Q: The target is a DUF397 domain-containing protein from Actinomycetes: MRSVAKFCGQCNCGCPELFVDETAPVERQVVITDDFGQRVEMSLDQFGSIVEAAKSGSLDSLALVH
The starting binder is an antibody Fv: VH: QVQLKESGPGLVAPSQSLSITCTVSGFSLTSSAIHWVRQPPGKGLEWLGVIAKGRPIRYNSALMSRLSINRDNSKSQVFLKLNSLQTDDTAIYYCARYVDTQDESRFYWGQGTLVTVSA VL: DIQMTQSPASLSASVGETVTITCRASENIFDKLAWYQHKQGKSPQLLVYNADNLAEGVPSRFSGSGSGTQFSLKINSLQPEDFGSYYCQHQFIVPFTFGGGTKLEIK

Predicted structure:
């Protein structure tokens, strides 16, 4: 069980981090943390919706705001 | 040239307060998290709290009624205050920078400062 | 809060022996575990990060393993400079708690 990805922004003040545990209950197989005690748990299906939104280009304007 | 240096009172009487200053250089407090850790003589390391820009300050739950952490970004300083001292608050106190980037997740430690709580 | 249970609390061994120290987390911390060596009068020294990555400058006789809730630090062929205290710490979610420590002494 390992970190899958880090989402580092412009500052060196912490990176949200993505973890996967396929042996966990379905509702908690994906975890995104911050460095300060928060976490978001979701299913692989819910995370797949994020992936599909990115692949479809529906989120591209958020990446271009900079 | 990342550096952290703790400066504390050395000896303090019970029931008083201690204040320790962590002075940093080589990085900005606005882009870093600073943690505090202590080690009582003959005992293990104990996490005390963390301060970072834009985040709630987090404290060790066993000490949070007596503990406060503050910072002054313009002076590059972080402050630890512990009230109502007891003799078992005697410890080496460390400040440490937590670096979390794409390539690295680790602490950079200060030298530590001994605070003795004794009558 | 996530509790870290470290064992053994103390360990006696001779130079040249191999020892293993373990940590158990009260909940899944994935691979977010660090190991430190802590000698009296010095700051904690990082040995291993993210469970099994050796920190720069650390001798290859040190190795970490584990994930999830169970982790180990192994020291092969102990040297005189390896005696001292060892701690695990999780770095998954704040508070970043420590194990209770292992004091490694010369037999």
């Amino acid at each position: 069980m390992r970190s899958v990805a880090k989402f580092c922004g412009q500052c060196n003040c912490g990176c949200p981090e993505l973890f996967v545990d396929e042996t966990a209950p379905v509702e908690r197989q994906v975890v995104i943390t911050d460095d300060f005690g928060q976490r978001v748990e979701m299913s692989l299906d819910q995370f797949g919706s994020i992936v599909e939104a990115a692949k479809s280009g529906s989120l591209d304007s958020l990446a271009l705001v900079h | 040239q990342v550096q952290l240096k703790e400066s504390g009172p050395g000896l303090v009487a019970p029931s008083q307060s201690l204040s320790i200053t962590c002075t940093v250089s080589g990085f900005s407090l606005t882009s870093s998290a600073i943690h505090w850790v202590r080690q009582p003589p003959g005992k293990g390391l104990e996490w005390l709290g963390v301060i970072a820009k834009g985040r709630p300050i987090r404290y060790n739950s066993a000490l949070m009624s007596r503990l406060s952490i503050n910072r002054d970004n313009s002076k590059s300083q972080v402050f630890l205050k512990l009230n109502s001292l007891q003799t078992d608050d005697t410890a080496i106190y460390y400040c440490a920078r937590y670096v979390d980037t794409q390539d690295e997740s680790r602490f950079y430690w200060g030298q530590g400062t001994l605070v003795t709580v004794s009558a | 809060d996530i509790q870290m249970t470290q064992s053994p609390a103390s360990l006696s061994a001779s130079v040249g022996e191999t020892v293993t120290i373990t940590c158990r987390a009260s909940e899944n911390i994935f691979d977010k575990l660090a190991w430190y060596q802590h000698k009296q009068g010095k700051s904690p020294q990082l040995l291993v990060y993210n469970a099994d990555n050796l920190a720069e400058g650390v001798p290859s006789r040190f190795s970490g393993s584990g994930s999830g809730t169970q982790f180990s630090l192994k020291i092969n062929s102990l040297q005189p400079e390896d005696f001292g205290s060892y701690y695990c710490q999780h770095q998954f979610i704040v508070p970043f708690t420590f194990g209770g420590g292992t004091k490694l002494e010369i037999k």
How does it sit?

A: All poses and outcomes here are computed by structure prediction, and none is confirmed by experiment. Numbering is sequential along each chain; binder residues carry VH or VL, and the rest are the target's.

VH A33, VH A52, VH R55 and VL V94 surround target F36, while VL F30 and VL F92 lie against F19. Salt bridges join VH R55 to D34, VH D100 to K6, VL E27 to R39, VL K32 to E17, and both VL D31 and VL D52 to R2.

Q: What does the mutant VH R55→F/VL F96→E do?

A: It ranks far worse than the start. VH R55 pairs with D34 and leans on F36, and phenylalanine cannot supply that charge. VL E96 would also put an acid near D35. Either swap could hurt, but no reliable pose emerges to check.

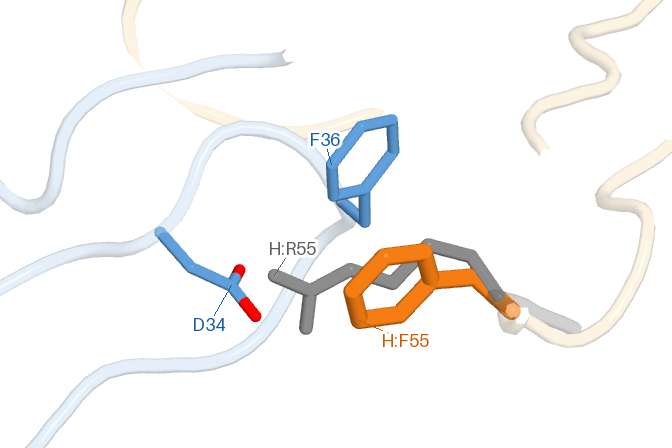
VH R55→F, overlaid on the earlier pose near target D34 and F36, with the old side chain gray, the new one orange and target residues blue. Each close-up shows one of several predicted models, with close polar atoms joined by dashes; only those that persist from model to model count as bonds in the text.

Q: And VH S31→Y/VL K32→L?

A: The calculation strongly disfavors it. VH S31 bonds to C13 through its backbone, which tyrosine could in principle still do, whereas leucine cannot reproduce the salt bridge from VL K32 to E17. That loss is a plausible cause, though the new pose is uncertain.

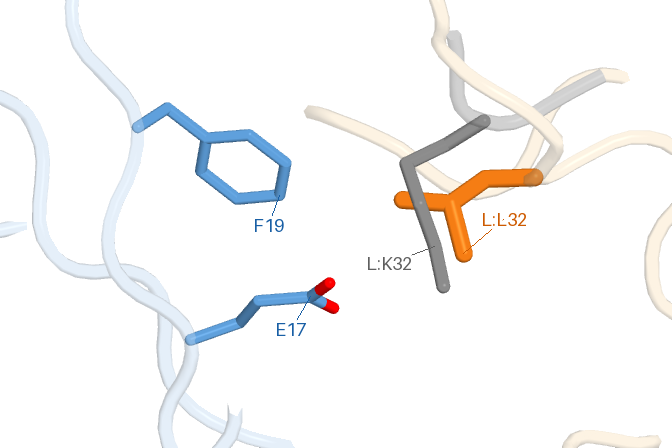
VL K32→L beside target E17 and F19.

Q: What about VH R55→I/VL D52→F?

A: It scores far below the start and cannot be placed with confidence. Both swaps make a salt-bridging residue hydrophobic, presumably leaving D34 and R2 less well compensated.

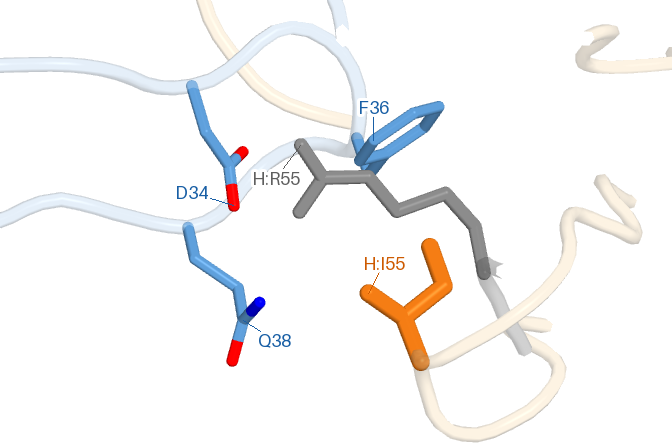
VH R55→I with target D34, F36 and Q38.

Q: How does VH R97→L/VH E104→D fare?

A: It is predicted to be harmless but no help, so the start remains the working design. VH 97 gives up a marginal contact with N12, and either acid at VH 104 only grazes K6. VL I93 picks up R39 without evident benefit.

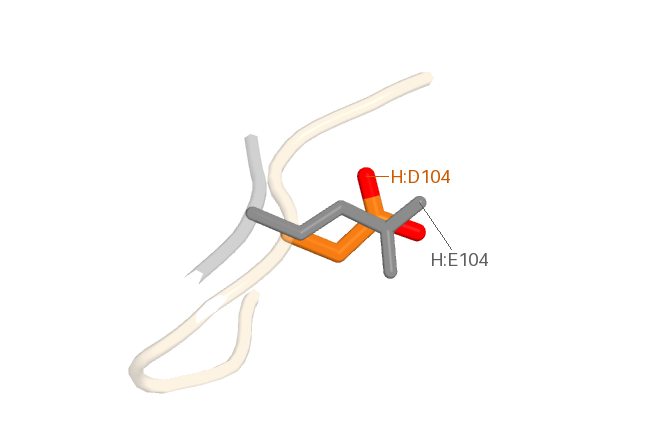
A close-up of VH E104→D.

Q: What happens with VH S32→N/VL F96→Y?

A: This mutant ranks better and becomes the working design. Serine at VH 32 hardly reaches N12, while the longer asparagine hydrogen-bonds to it. VL 96 still only brushes D35, and VL I93 gains packing against R39. The new bond is a likely contributor, but neither swap is tested alone.

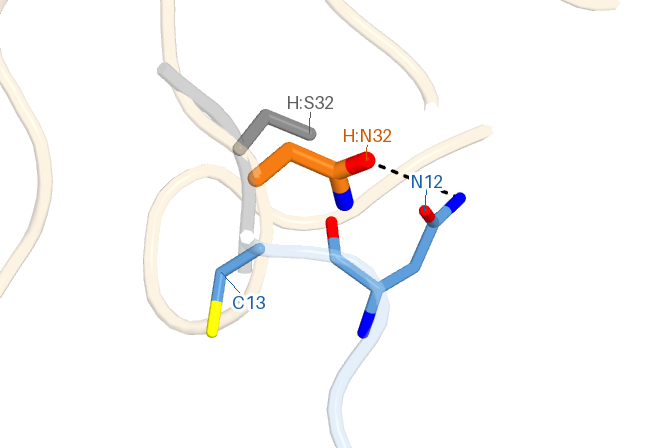
VH S32→N near target N12 and C13.

Q: And VH R58→F/VL N50→V?

A: It is predicted to diminish binding sharply, leaving no trustworthy pose. VH R58 hydrogen-bonds to the backbone of F36, which a phenyl ring cannot do. VL N50 only skims R2, so the arginine seems the greater loss.

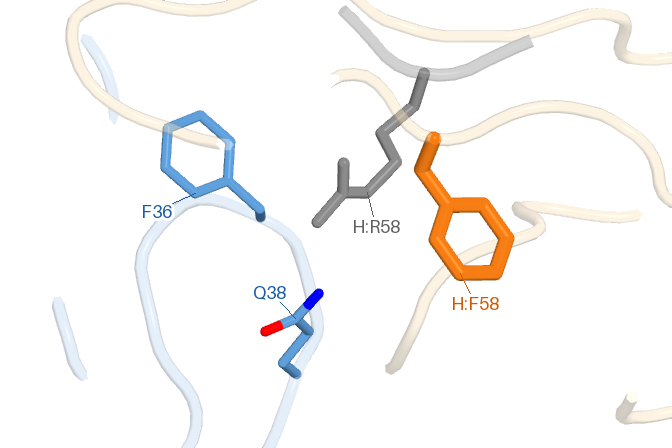
VH R58→F beside target F36 and Q38.

Q: What does VH D100→E/VL N28→H do?

A: It scores far below the working design. VH E100 keeps the K6 salt bridge and the bond to the C15 backbone, but its charge now lies near E17 as well as D35, suggesting added repulsion. VL H28 loses the asparagine's bond to D21 and its contact with M1. Packing against C8, R2 and E17 also disappears elsewhere.

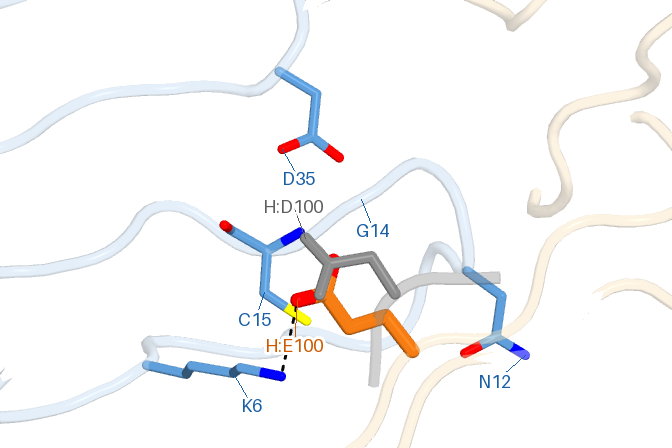
VH D100→E among target K6, N12, G14, C15 and D35.

Q: How about VL F92→L/VL Y96→G?

A: It ranks worse. Leucine still meets F19 and T33, while glycine loses only a faint touch on D35. The contacts explain little here; smaller side chains may fill the interface less well, or glycine may loosen the loop.

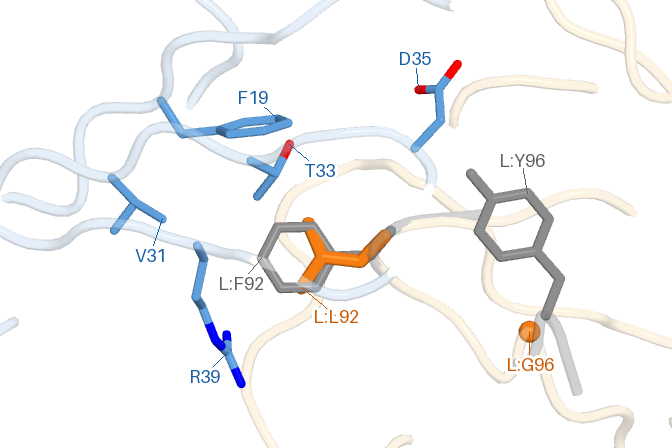
VL F92→L/VL Y96→G with target F19, V31, T33, D35 and R39.

Q: And VH S31→K/VH D100→N?

A: The calculation favors it, and both swaps join the working design. VH N100 trades the K6 salt bridge for hydrogen bonds to both K6 and D35, and its backbone bonds to N12. A neutral amide probably suits this spot because it can engage lysine and aspartate without repelling either. VH K31 loses the backbone bond to C13, and VL I93 gains Q38, so each swap's share is unresolved.

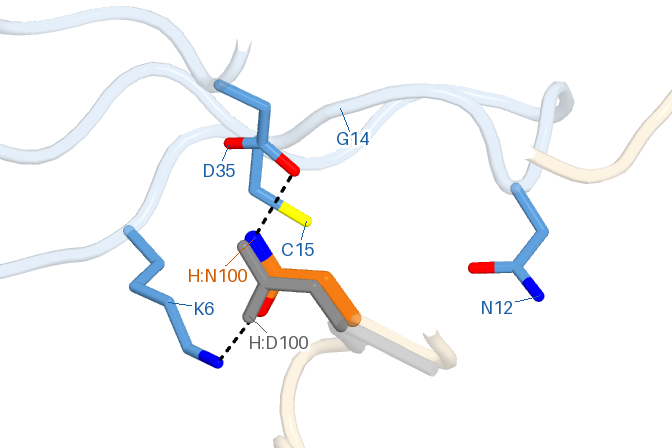
VH D100→N among target K6, N12, G14, C15 and D35.

Q: What comes of VL E27→K/VL F30→I?

A: It is predicted to be very harmful. Reversing the charge at VL 27 removes the salt bridge to R39. The VL F30 ring spans M1, R2, F19 and D21, whereas isoleucine reaches only F19. New bonds to K6 and D35 appear elsewhere, but VH loses some packing on F36 and C8.

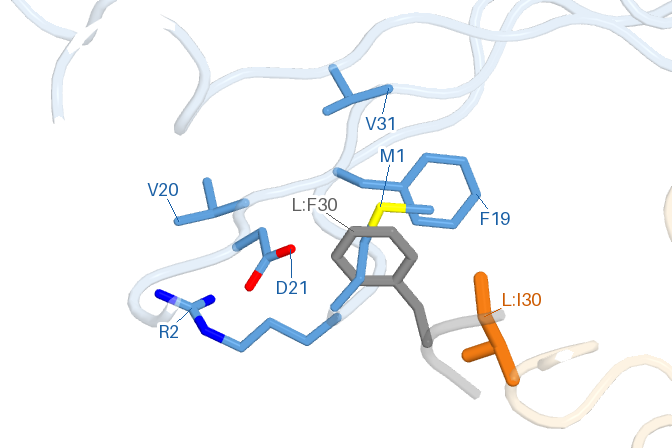
VL F30→I with target M1, R2, F19, V20, D21 and V31.

Q: What about VH N32→L/VH Y98→E?

A: This one ranks far worse. Leucine cannot keep the hydrogen bond to N12, and VH N100 loses its bond there too. VH Y98 lightly touches N12 and D35; glutamate keeps only the D35 contact, where another negative charge is probably unwelcome.

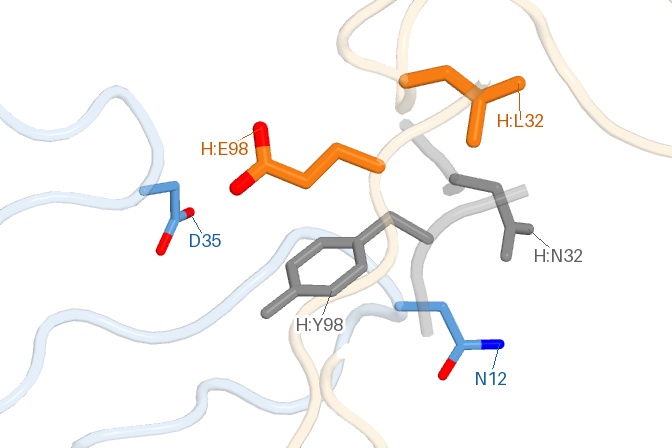
VH N32→L/VH Y98→E near target N12 and D35.

Q: And VH R55→G/VL F30→R?

A: It is heavily disfavored by the calculation, and its placement is unreliable. Glycine removes the side chain that holds D34 and F36, while arginine replaces a well-packed ring with a positive charge near R2. Both patches may suffer.

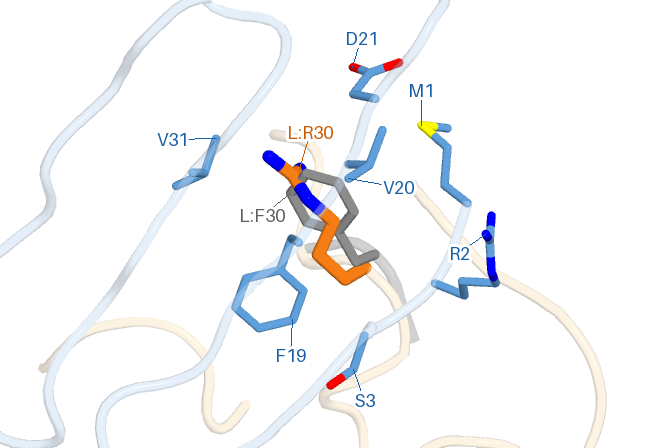
VL F30→R, overlaid on the earlier pose, with target M1, R2, S3, F19, V20, D21 and V31.

Q: How does VH N32→Q/VH R55→L do?

A: It scores far below the working design. Leucine preserves packing on F36 but forfeits the D34 salt bridge. Glutamine retains an amide yet misses N12 and merely grazes F36, hinting that length matters at VH 32. VH N100 also loses its N12 bond and its packing on C15.

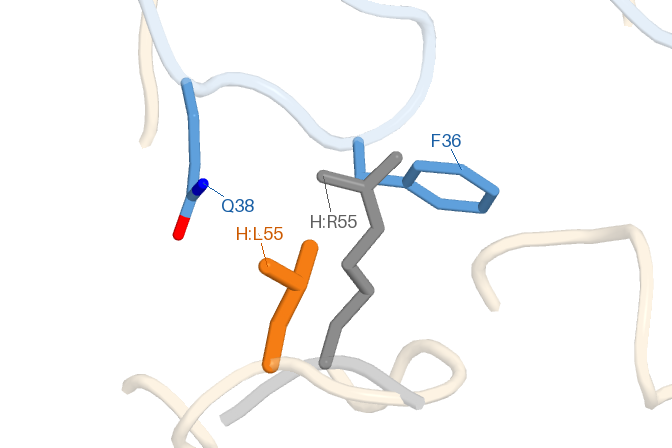
VH R55→L near target F36 and Q38, with the old binder overlaid on the new pose.

Q: What does VH Y98→W/VL F30→W do?

A: It is predicted to boost binding and becomes the working design. Where tyrosine makes only glancing contacts, VH W98 packs against D35, hydrogen-bonds to it, and bonds to N12 through its own backbone. VL W30 keeps M1, F19 and D21, gives up R2, and adds packing on V20 and a bond to its backbone. Tryptophan offers a broad ring plus a hydrogen-bond donor, which may serve both sites, although some packing on F36, M1 and Q38 is lost elsewhere.

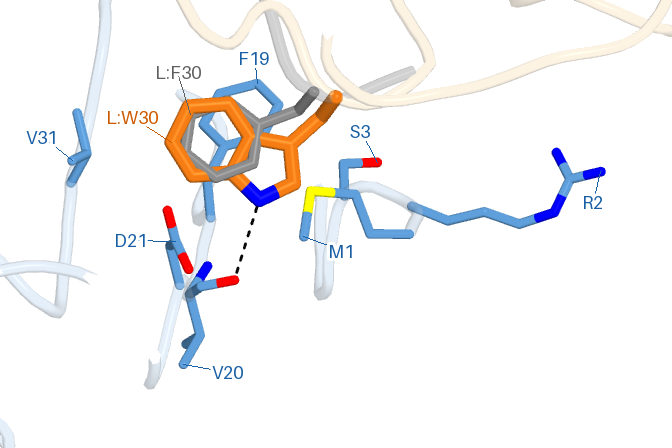
VL F30→W with target M1, R2, S3, F19, V20, D21 and V31.

Q: And VH V99→F/VL W30→K?

A: It ranks far worse. Lysine lies against S3 and F19 but loses M1, V20 and D21, and VL N28 no longer bonds to D21. VH 99 loses its slight contact with N12, and both flanking residues lose their backbone bonds to it, so the bulky ring may displace the loop.

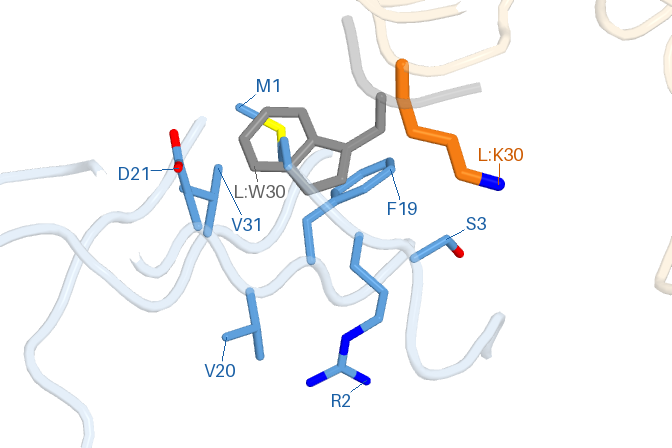
VL W30→K with target M1, R2, S3, F19, V20, D21 and V31.

Q: What about VH R55→I/VH T101→Q?

A: The pair is predicted to be harmful. Isoleucine touches F36 but cannot pair with D34. VH 101 keeps its backbone bond to K6, yet VH N32, VH W98 and VH N100 all lose their bonds to N12. Either swap could be responsible.

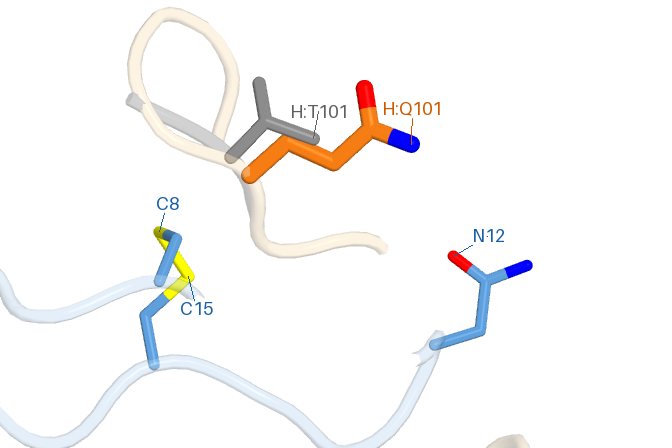
VH T101→Q near target C8, N12 and C15.

Q: Which design comes out best?

A: The one carrying VH S31→K/VH S32→N/VH Y98→W/VH D100→N/VL F30→W/VL F96→Y. It ranks far better than the start, and its interface is confidently predicted.
Its sequence is: VH: QVQLKESGPGLVAPSQSLSITCTVSGFSLTKNAIHWVRQPPGKGLEWLGVIAKGRPIRYNSALMSRLSINRDNSKSQVFLKLNSLQTDDTAIYYCARWVNTQDESRFYWGQGTLVTVSA VL: DIQMTQSPASLSASVGETVTITCRASENIWDKLAWYQHKQGKSPQLLVYNADNLAEGVPSRFSGSGSGTQFSLKINSLQPEDFGSYYCQHQFIVPYTFGGGTKLEIK

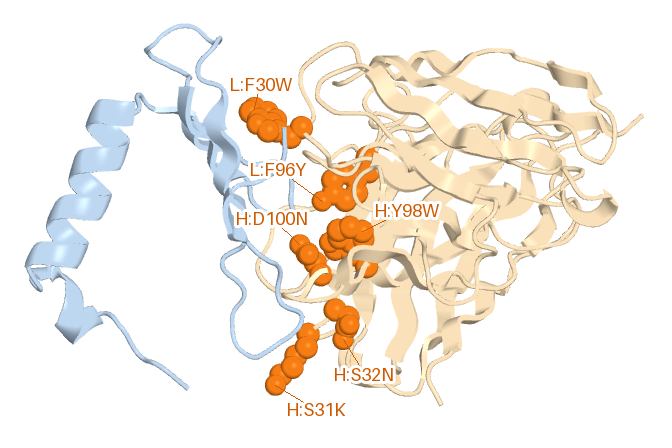
The whole final complex, with the target pale blue, the binder pale orange and side chains that differ from the start as orange spheres.

Q: What does this target want from a binder?

A: Since the swaps come in pairs, preferences at single positions are inferences. The predictions favor aromatic cover over F19, with tryptophan at VL 30 and phenylalanine at VL 92. Around K6, N12 and D35, they favor neutral hydrogen bonders: asparagine at VH 32 and VH 100, and tryptophan at VH 98. They also favor keeping VH R55 for D34 and F36, VH R58 for the F36 backbone, and the charges of VL E27, VL K32 and VL D52 opposite R39, E17 and R2.

The changes to avoid are those that remove these arginines or VL salt bridges, put a nonaromatic residue at VL 30, bring glutamate near D35, or disturb the hydrogen bonds to N12.